Mutating a nanobody against a DUF4258 domain-containing protein

The target, from Bacillota: MLFDIDDIRRALQEDNIQWSGHVLTRMQQREIKVKDVIKCVLSGEIIEYYSSDYPFPSCLIAGRCDNDKVLHVVCSLGEGNVWMITAYYPNTNEWLEDFKTRRR

The starting binder, a 120-residue nanobody: QVQLQESGGGLVQPGGSLRLSCAASGSTFGISLMGWYRQDPGKGRELVALIATKGSAAYAGSVKGRFTISRDNAKNTVYLEMSSLKPEDTAVYYCNAIRYSISGSQEDFWGQGTQVTVSS

The predicted pose of the binder on its target:
């Protein structure tokens, strides 16, 4: 087992979180606030793992933000840090209505 | 219960420099992320820079290489050193602070803003 949501939340609590200009640019374009990403991580659940991601394995977290929308956050855990990779609002073209199950 | 007070704004010519400061006071225990946002008239606030308690910083692409965020945890103060200023940097700059717990509670706090104007 790679890691669980508590491992990610622990890193966040210890202030071992890394943001990048790239992820901030995507969030700004998508009108996603830093606080919404944090809320998604603190209250959401891991719905997929990407164990082959480089340089560290990553996961997809689904959680609700303040406007009651479901947010998807991709982050990885490595070298004692949580690395924010991307965030987006999922759509029903790729996800079922629960936003946790992929359409085929 | 947390008050954020910005200072250091003003009028500057293109290519100039300014240093913004934001001091947090009140119930400041547990503040994690601090940052600077800016707002053009008629638009929402856009993120400029973030800094974590341990000094890890991230910048919007439009300011990377020109702006530097830093933090003095003993003074509960965050700074934005702005250099090579351009007319498009003109905005009201807001300080932001976020407090959160592993139990899921989250608060954010905002200053009242300080005007930066870059114009000849």
């Amino acid at each position: 087992m790679l890691f669980d949501i508590d491992d990610i939340r622990r890193a966040l609590q210890e202030d071992n979180i890394q943001w990048s200009g790239h992820v901030l640019t995507r969030m700004q374009q998508r009108e996603i606030k830093v606080k919404d990403v944090i809320k998604c991580v603190l209250s959401g659940e891991i719905i997929e793992y990407y164990s082959s991601d480089y340089p560290f394995p990553s996961c997809l977290i689904a959680g609700r933000c303040d406007n009651d929308k479901v947010l998807h956050v991709v982050c990885s855990l490595g070298e004692g840090n949580v690395w924010m990779i991307t965030a987006y609002y999922p759509n029903t073209n790729e996800w079922l209505e629960d936003f946790k199950t992929r359409r085929r | 219960q947390v008050q954020l007070q910005e200072s250091g704004g003003g009028l500057v010519q293109p290519g100039g420099s300014l240093r913004l400061s934001c001091a947090a006071s009140g119930s400041t225990f547990g503040i994690s992320l601090m940052g600077w946002y800016r707002q053009d008239p008629g638009k929402g606030r856009e993120l400029v820079a973030l800094i974590a308690t341990k000094g890890s910083a991230a910048y919007a692409g439009s300011v990377k290489g020109r702006f530097t965020i830093s933090r003095d945890n003993a003074k509960n103060t965050v700074y934005l050193e702005m250099s090579s200023l351009k007319p498009e940097d003109t905005a009201v700059y807001y300080c932001n602070a976020i407090r959160y717990s592993i139990s899921g509670s989250q608060e954010d706090f905002w200053g009242q803003g300080t005007q930066v104007t870059v114009s000849s």

The site spans the target's helical residues R9, L12 to E14, G21, L24, Q28, V34, K35, I38, K39 and L42, the loop at D15 and N16, and the strand from I17 to W19. The binder's CDR2 lies along that loop and strand, CDR1 reaches W19, CDR3 meets the helices, and the framework touches L24 and Q28.

All structures here are computed, and so are the binding outcomes drawn from them; nothing is measured. Numbering is sequential along each chain. Every mutation is in the binder, and each design is compared with the incumbent, the best so far.

The predicted effect of Y100R with S101N, both in CDR3, is strongly negative. Y100 lies against the target's L12, I38 and L42 and hydrogen-bonds to the L12 backbone, while S101 only grazes Q13 and L42. The mutant cannot be placed reliably. A charge on that hydrophobic patch is the likelier cause, though the mutations are not separated.

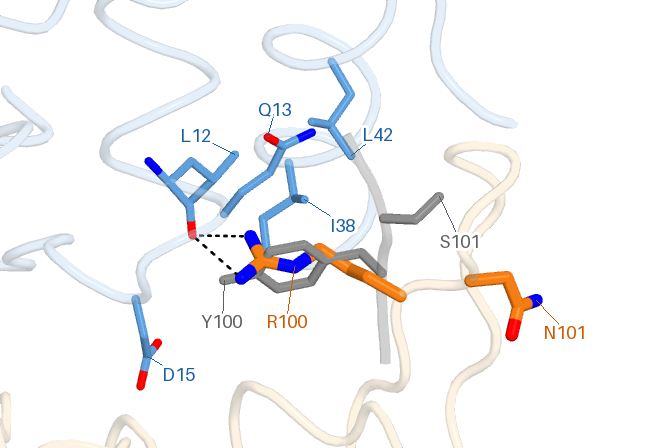
Y100R and S101N near target L12, Q13, I38 and L42, with old side chains gray, new ones orange and target residues blue. Each close-up shows one of several predicted models, with close polar atoms joined by dashes; a bond that most other predictions lack is treated as absent in the text.

Once A58T and I98S are introduced, the modelled interaction weakens sharply. A58 in CDR2 rests on the target's W19, S20 and L24, and I98 in CDR3 on V34 and I38. No dependable binding mode remains. Threonine may crowd the first spot, while serine gives up nonpolar surface at the second.

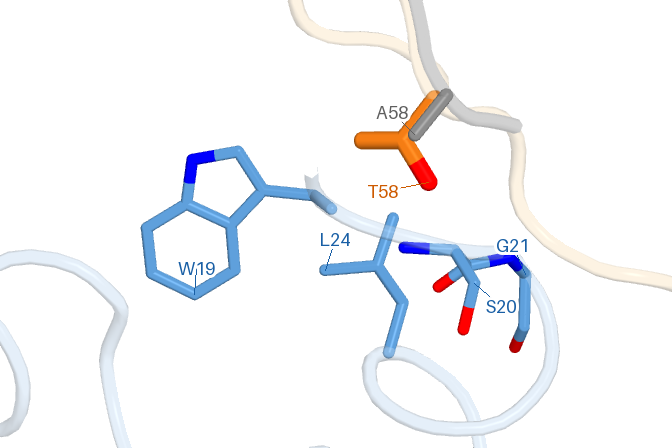
A58T laid onto the earlier design's pose, beside target W19, S20, G21 and L24.

The L33E and S56A changes hurt predicted binding badly. L33 in CDR1 touches the target's W19, and S56 in CDR2 hydrogen-bonds to Q18. The mutant's position is uncertain. Glutamate brings charge to a nonpolar contact and alanine lacks the hydroxyl, so either could be responsible.

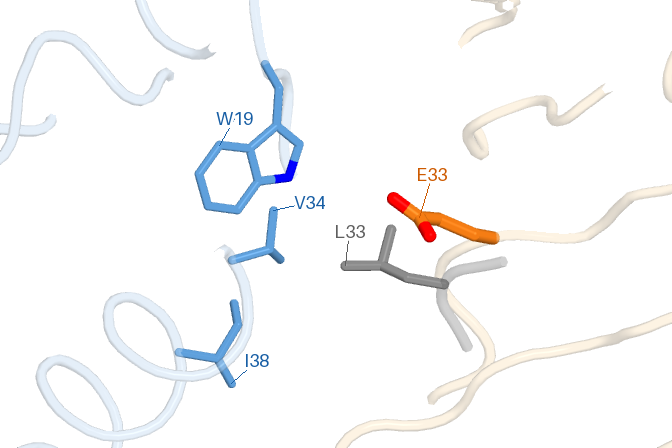
L33E beside target W19, V34 and I38.

The computed effect of S101E is positive, and this design becomes the incumbent. Serine brushes the target's Q13 and L42; glutamate brushes only L42, and binder K54 loses its backbone hydrogen bond to D15. These contacts do not explain the gain.

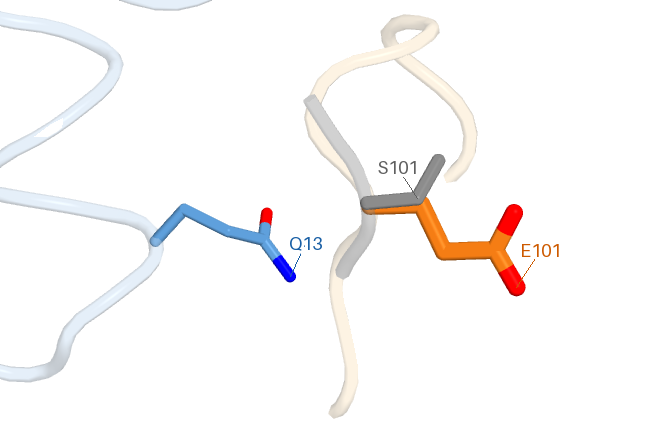
S101E beside target Q13.

With S32N and G104I added, the predicted interaction weakens. S32 in CDR1 hydrogen-bonds to the target's D15 in the incumbent, whereas asparagine merely skims Q13 and D15. G104 in CDR3 grazes L42, but isoleucine finds no steady partner. Binder K54 regains its D15 bond and Q106 leaves I38.

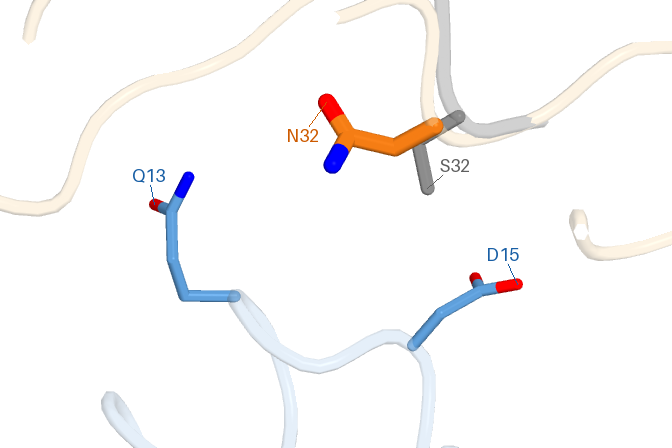
S32N beside target Q13 and D15.

The G104S change alone hurts modelled binding. Serine actually gains contact, leaning on the target's L42 and hydrogen-bonding to its backbone. Binder Q106 picks up K39, but I102 loses R9. Since both replacements at 104 accompany a decline, the loop may need glycine's backbone freedom.

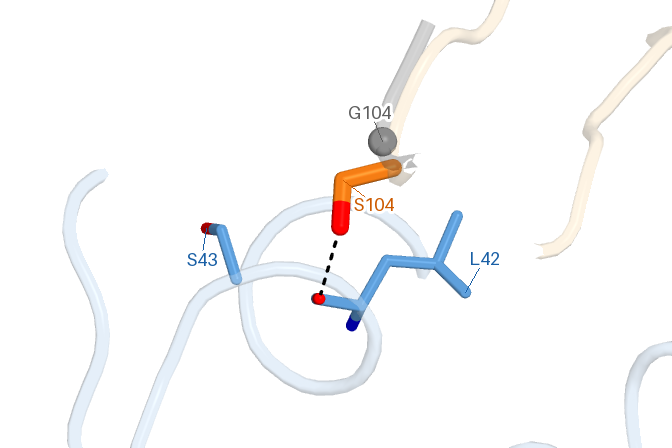
G104S beside target L42 and S43.

The predicted effect of A58L with I102L is strongly negative. A58 sits against the target's W19, S20 and L24, and I102 in CDR3 against R9 and Q13; the mutant has no trustworthy placement. Leucine is nonpolar like alanine, so size at 58 is a suspect, although I102L may contribute.

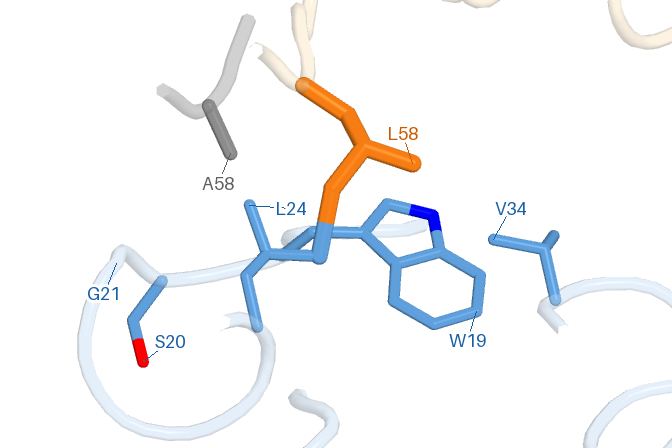
A58L among target W19, S20, G21, L24 and V34.

Once S32N and E101P are introduced, the computed interaction persists about unaltered, and the incumbent stays. N32 again gives up the hydrogen bond to the target's D15, and P101 grazes Q13 instead of L42. Binder S56 gains a bond to the I17 backbone and D108 meets K35, while I102 loses R9. Position 101 appears permissive, and the earlier decline with S32N may owe more to G104I.

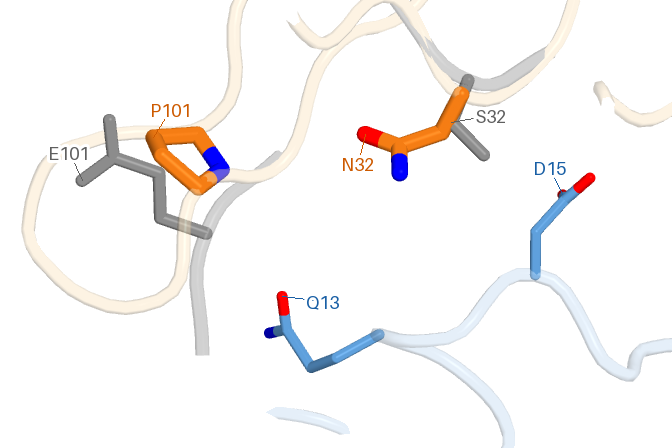
S32N and E101P near target Q13 and D15.

The A58Y change severely hurts predicted binding. Alanine's fit against the target's W19, S20 and L24 gives way to a complex that cannot be modelled with confidence. This mutation stands alone, and suggests that the space suits a methyl group but not a ring.

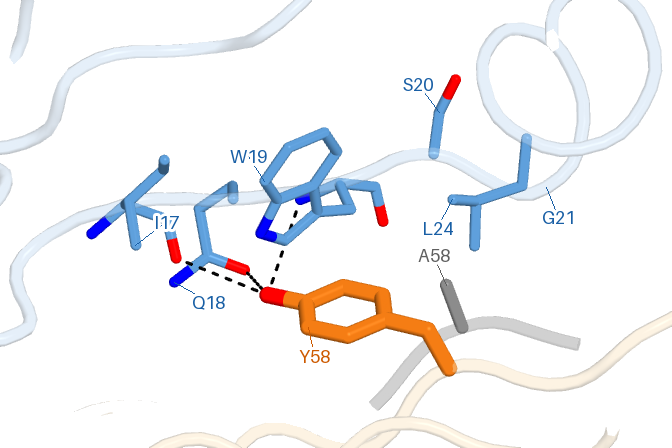
A58Y beside target I17 to G21 and L24.

The modelled effect of S32R with S103D is positive, giving a new incumbent that retains E101. Arginine turns serine's hydrogen bond with the target's D15 into a salt bridge and also bonds to the Q13 backbone, though binder T53 loses its hydrogen bond to D15. Neither residue at 103 in CDR3 has steady target contact. The charge pair is the plausible source of the gain, but is not tested alone.

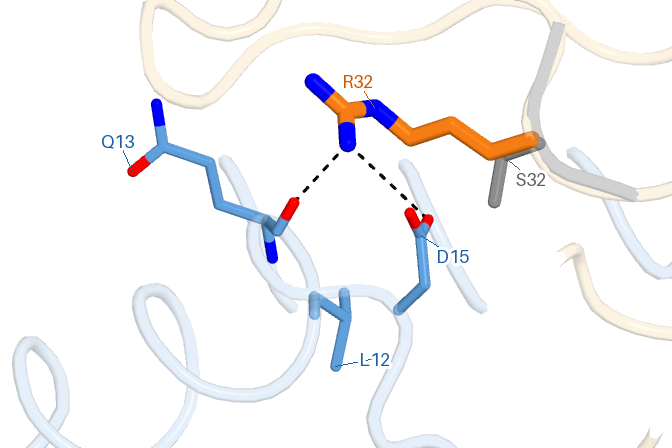
S32R beside target L12, Q13 and D15.

When S56Y and A58F go in, the predicted interaction weakens greatly. Y56 loses serine's hydrogen bond to the target's Q18 and only skims D15, N16 and Q18. F58 touches Q18 and W19, giving up S20 and L24. Binder L33 and Q106 both lose I38, as if the rings were propping the surfaces apart.

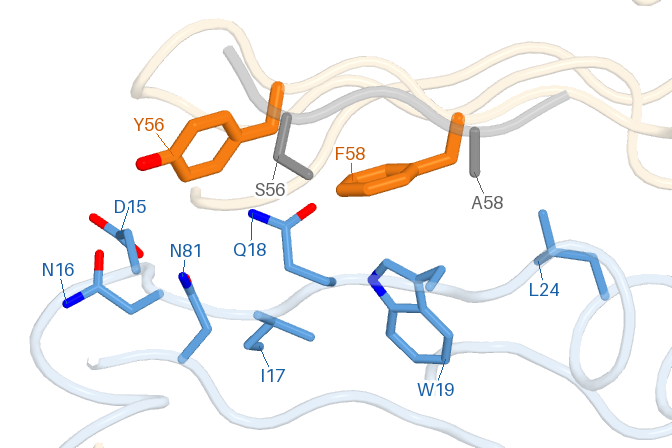
S56Y and A58F near target D15 to W19 and L24.

The L33M change is roughly neutral for computed binding and is not kept. Leucine touches the target's W19 and I38, methionine only W19. Binder I98 takes up I38 as Q106 leaves it. Another nonpolar side chain seems acceptable here, perhaps because a neighbor compensates.

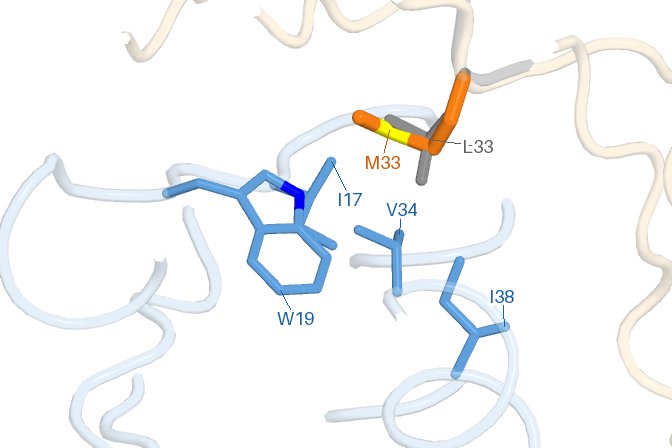
L33M among target I17, W19, V34 and I38.

The predicted effect of R32G with Y100A is strongly negative. Together they remove the salt bridge to the target's D15, the bonds to the L12 and Q13 backbones, and the ring covering L12, I38 and L42. No reliable complex emerges, and the two losses cannot be weighed separately.

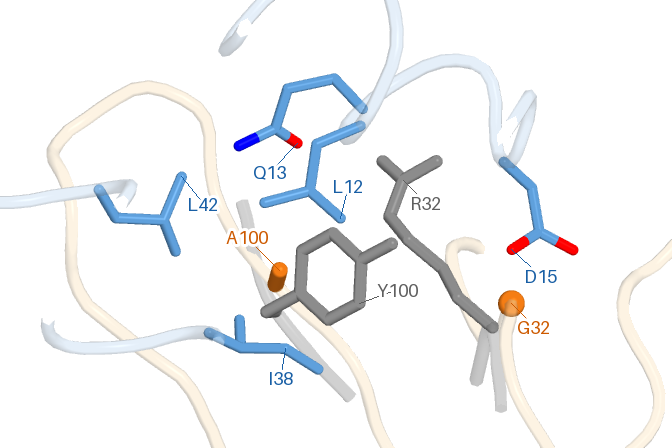
R32G and Y100A near target L12, Q13, D15, I38 and L42.

Once L50P is introduced in CDR2, the modelled interaction weakens drastically. Leucine lies on the target's W19 and V34; proline touches L24 instead, and binder Q106 loses I38. Proline probably lacks the reach for this patch and may also distort the binder's strand.

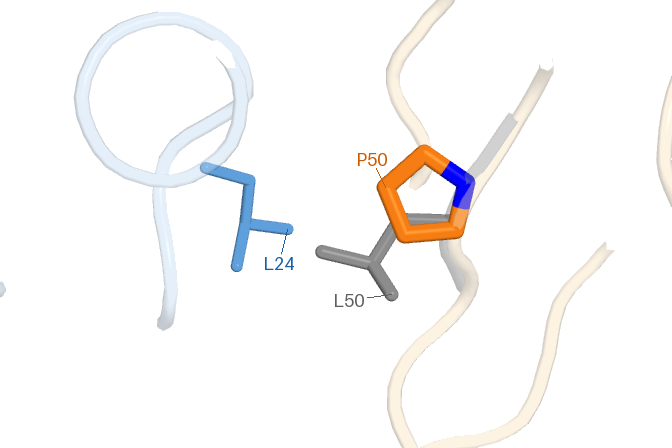
L50P beside target L24, with the old binder laid onto the new pose.

The I98L and D108E changes in CDR3 help predicted binding, and both join the incumbent. I98 by now touches the target's V34 and K35, while leucine touches K35 and I38. Glutamate preserves aspartate's salt bridge with K35, and binder Q106 stops resting on K35 and I38. A better nonpolar fit or a longer acidic arm could account for the gain.

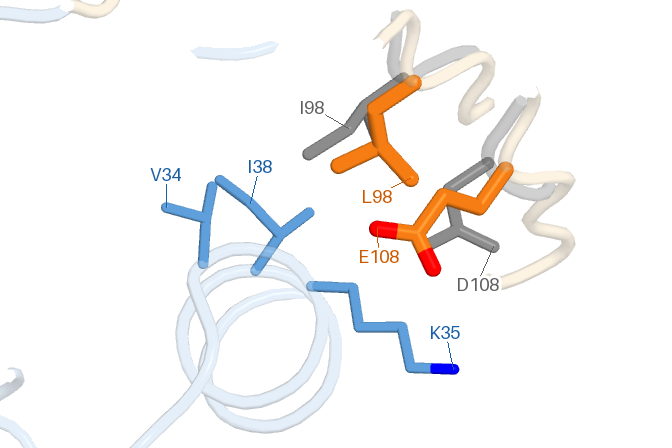
I98L and D108E near target V34, K35 and I38.

The computed effect of T53V with I102Y is about neutral, so the incumbent stands. Valine in CDR2 rests on the target's D15 as threonine does, suggesting that the hydroxyl is dispensable here. Y102 keeps R9 and Q13 and adds a hydrogen bond to D6, and binder Q106 returns to K35, without net benefit.

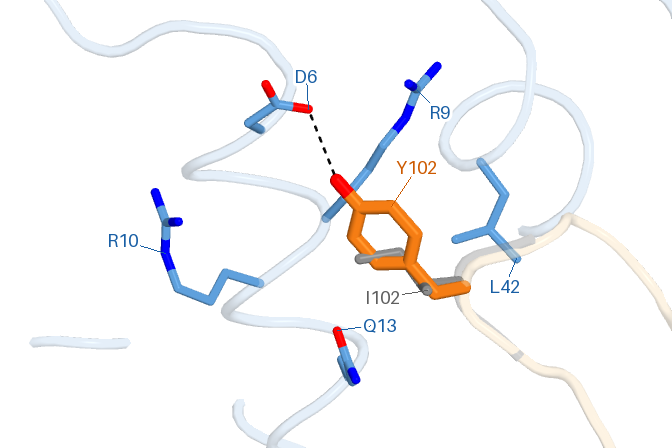
I102Y near target D6, R9, R10, Q13 and L42.

With L33I and L50F in place, the predicted interaction weakens. I33 adds the target's V34 to I38, and F50 adds L24 to W19 and V34. Binder E46 gains a hydrogen bond to Q28, G61 bonds to T25, and S56 leans on Q18. The added contacts do not explain the decline; the new shapes may fit less comfortably.

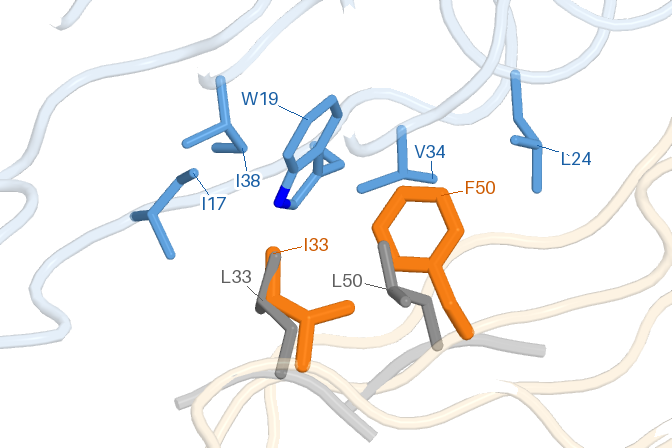
L33I and L50F among target I17, W19, L24, V34 and I38.

The S56T and Y100I changes hurt modelled binding heavily. T56 loses serine's hydrogen bonds to the target's Q18 and the I17 backbone. I100 keeps I38 but misses L12 and L42. Binder R32 loses its salt bridge, L33 leaves I38, and T53 no longer rests on D15. New backbone hydrogen bonds involving R32, T53 and K54 evidently do not compensate.

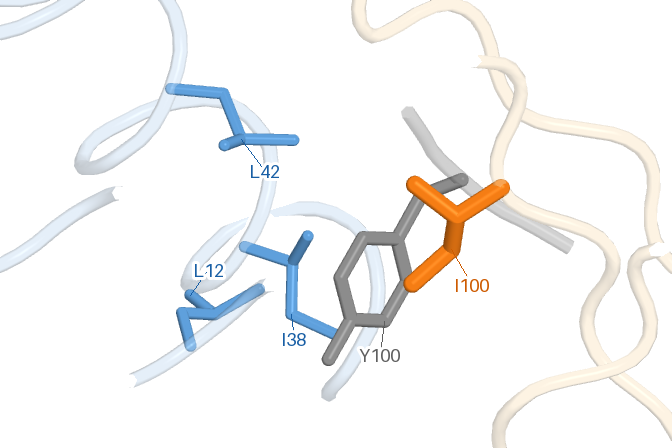
Y100I beside target L12, I38 and L42.

The best design carries S32R, I98L, S101E, S103D and D108E. Its interface is modelled with confidence, and it is predicted to bind far better than the start.

Its sequence: QVQLQESGGGLVQPGGSLRLSCAASGSTFGIRLMGWYRQDPGKGRELVALIATKGSAAYAGSVKGRFTISRDNAKNTVYLEMSSLKPEDTAVYYCNALRYEIDGSQEEFWGQGTQVTVSS

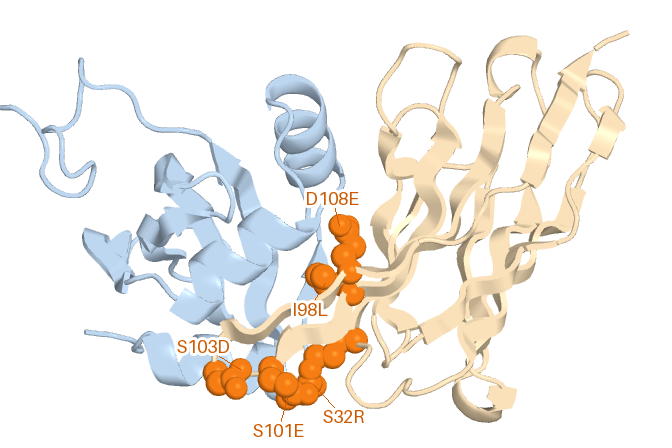
The whole final complex, with the target pale blue, the binder pale orange and side chains that differ from the start as orange spheres.

Against this target, the predictions favor a closely fitted nonpolar center with complementary charges around it. The binder's Y100 covers L12, I38 and L42, L50 covers W19 and V34, and L33 and L98 meet I38, with methionine tolerated at 33. Position 58 wants alanine against W19 and L24, and 56 appears to want serine for bonding to I17 and Q18. The favored charges are arginine at 32 opposite D15 and an acid at 108 opposite K35. Glutamate at 101 helps for no evident reason, while 53 and 102 allow some variation.

The predictions argue against enlarging 58, proline at 50 and replacing G104. They also disfavor shrinking Y100, replacing S56 and putting charged or polar residues at 33, 98 or 100, although that evidence comes from paired mutations. Extra contacts alone do not ensure better predicted binding.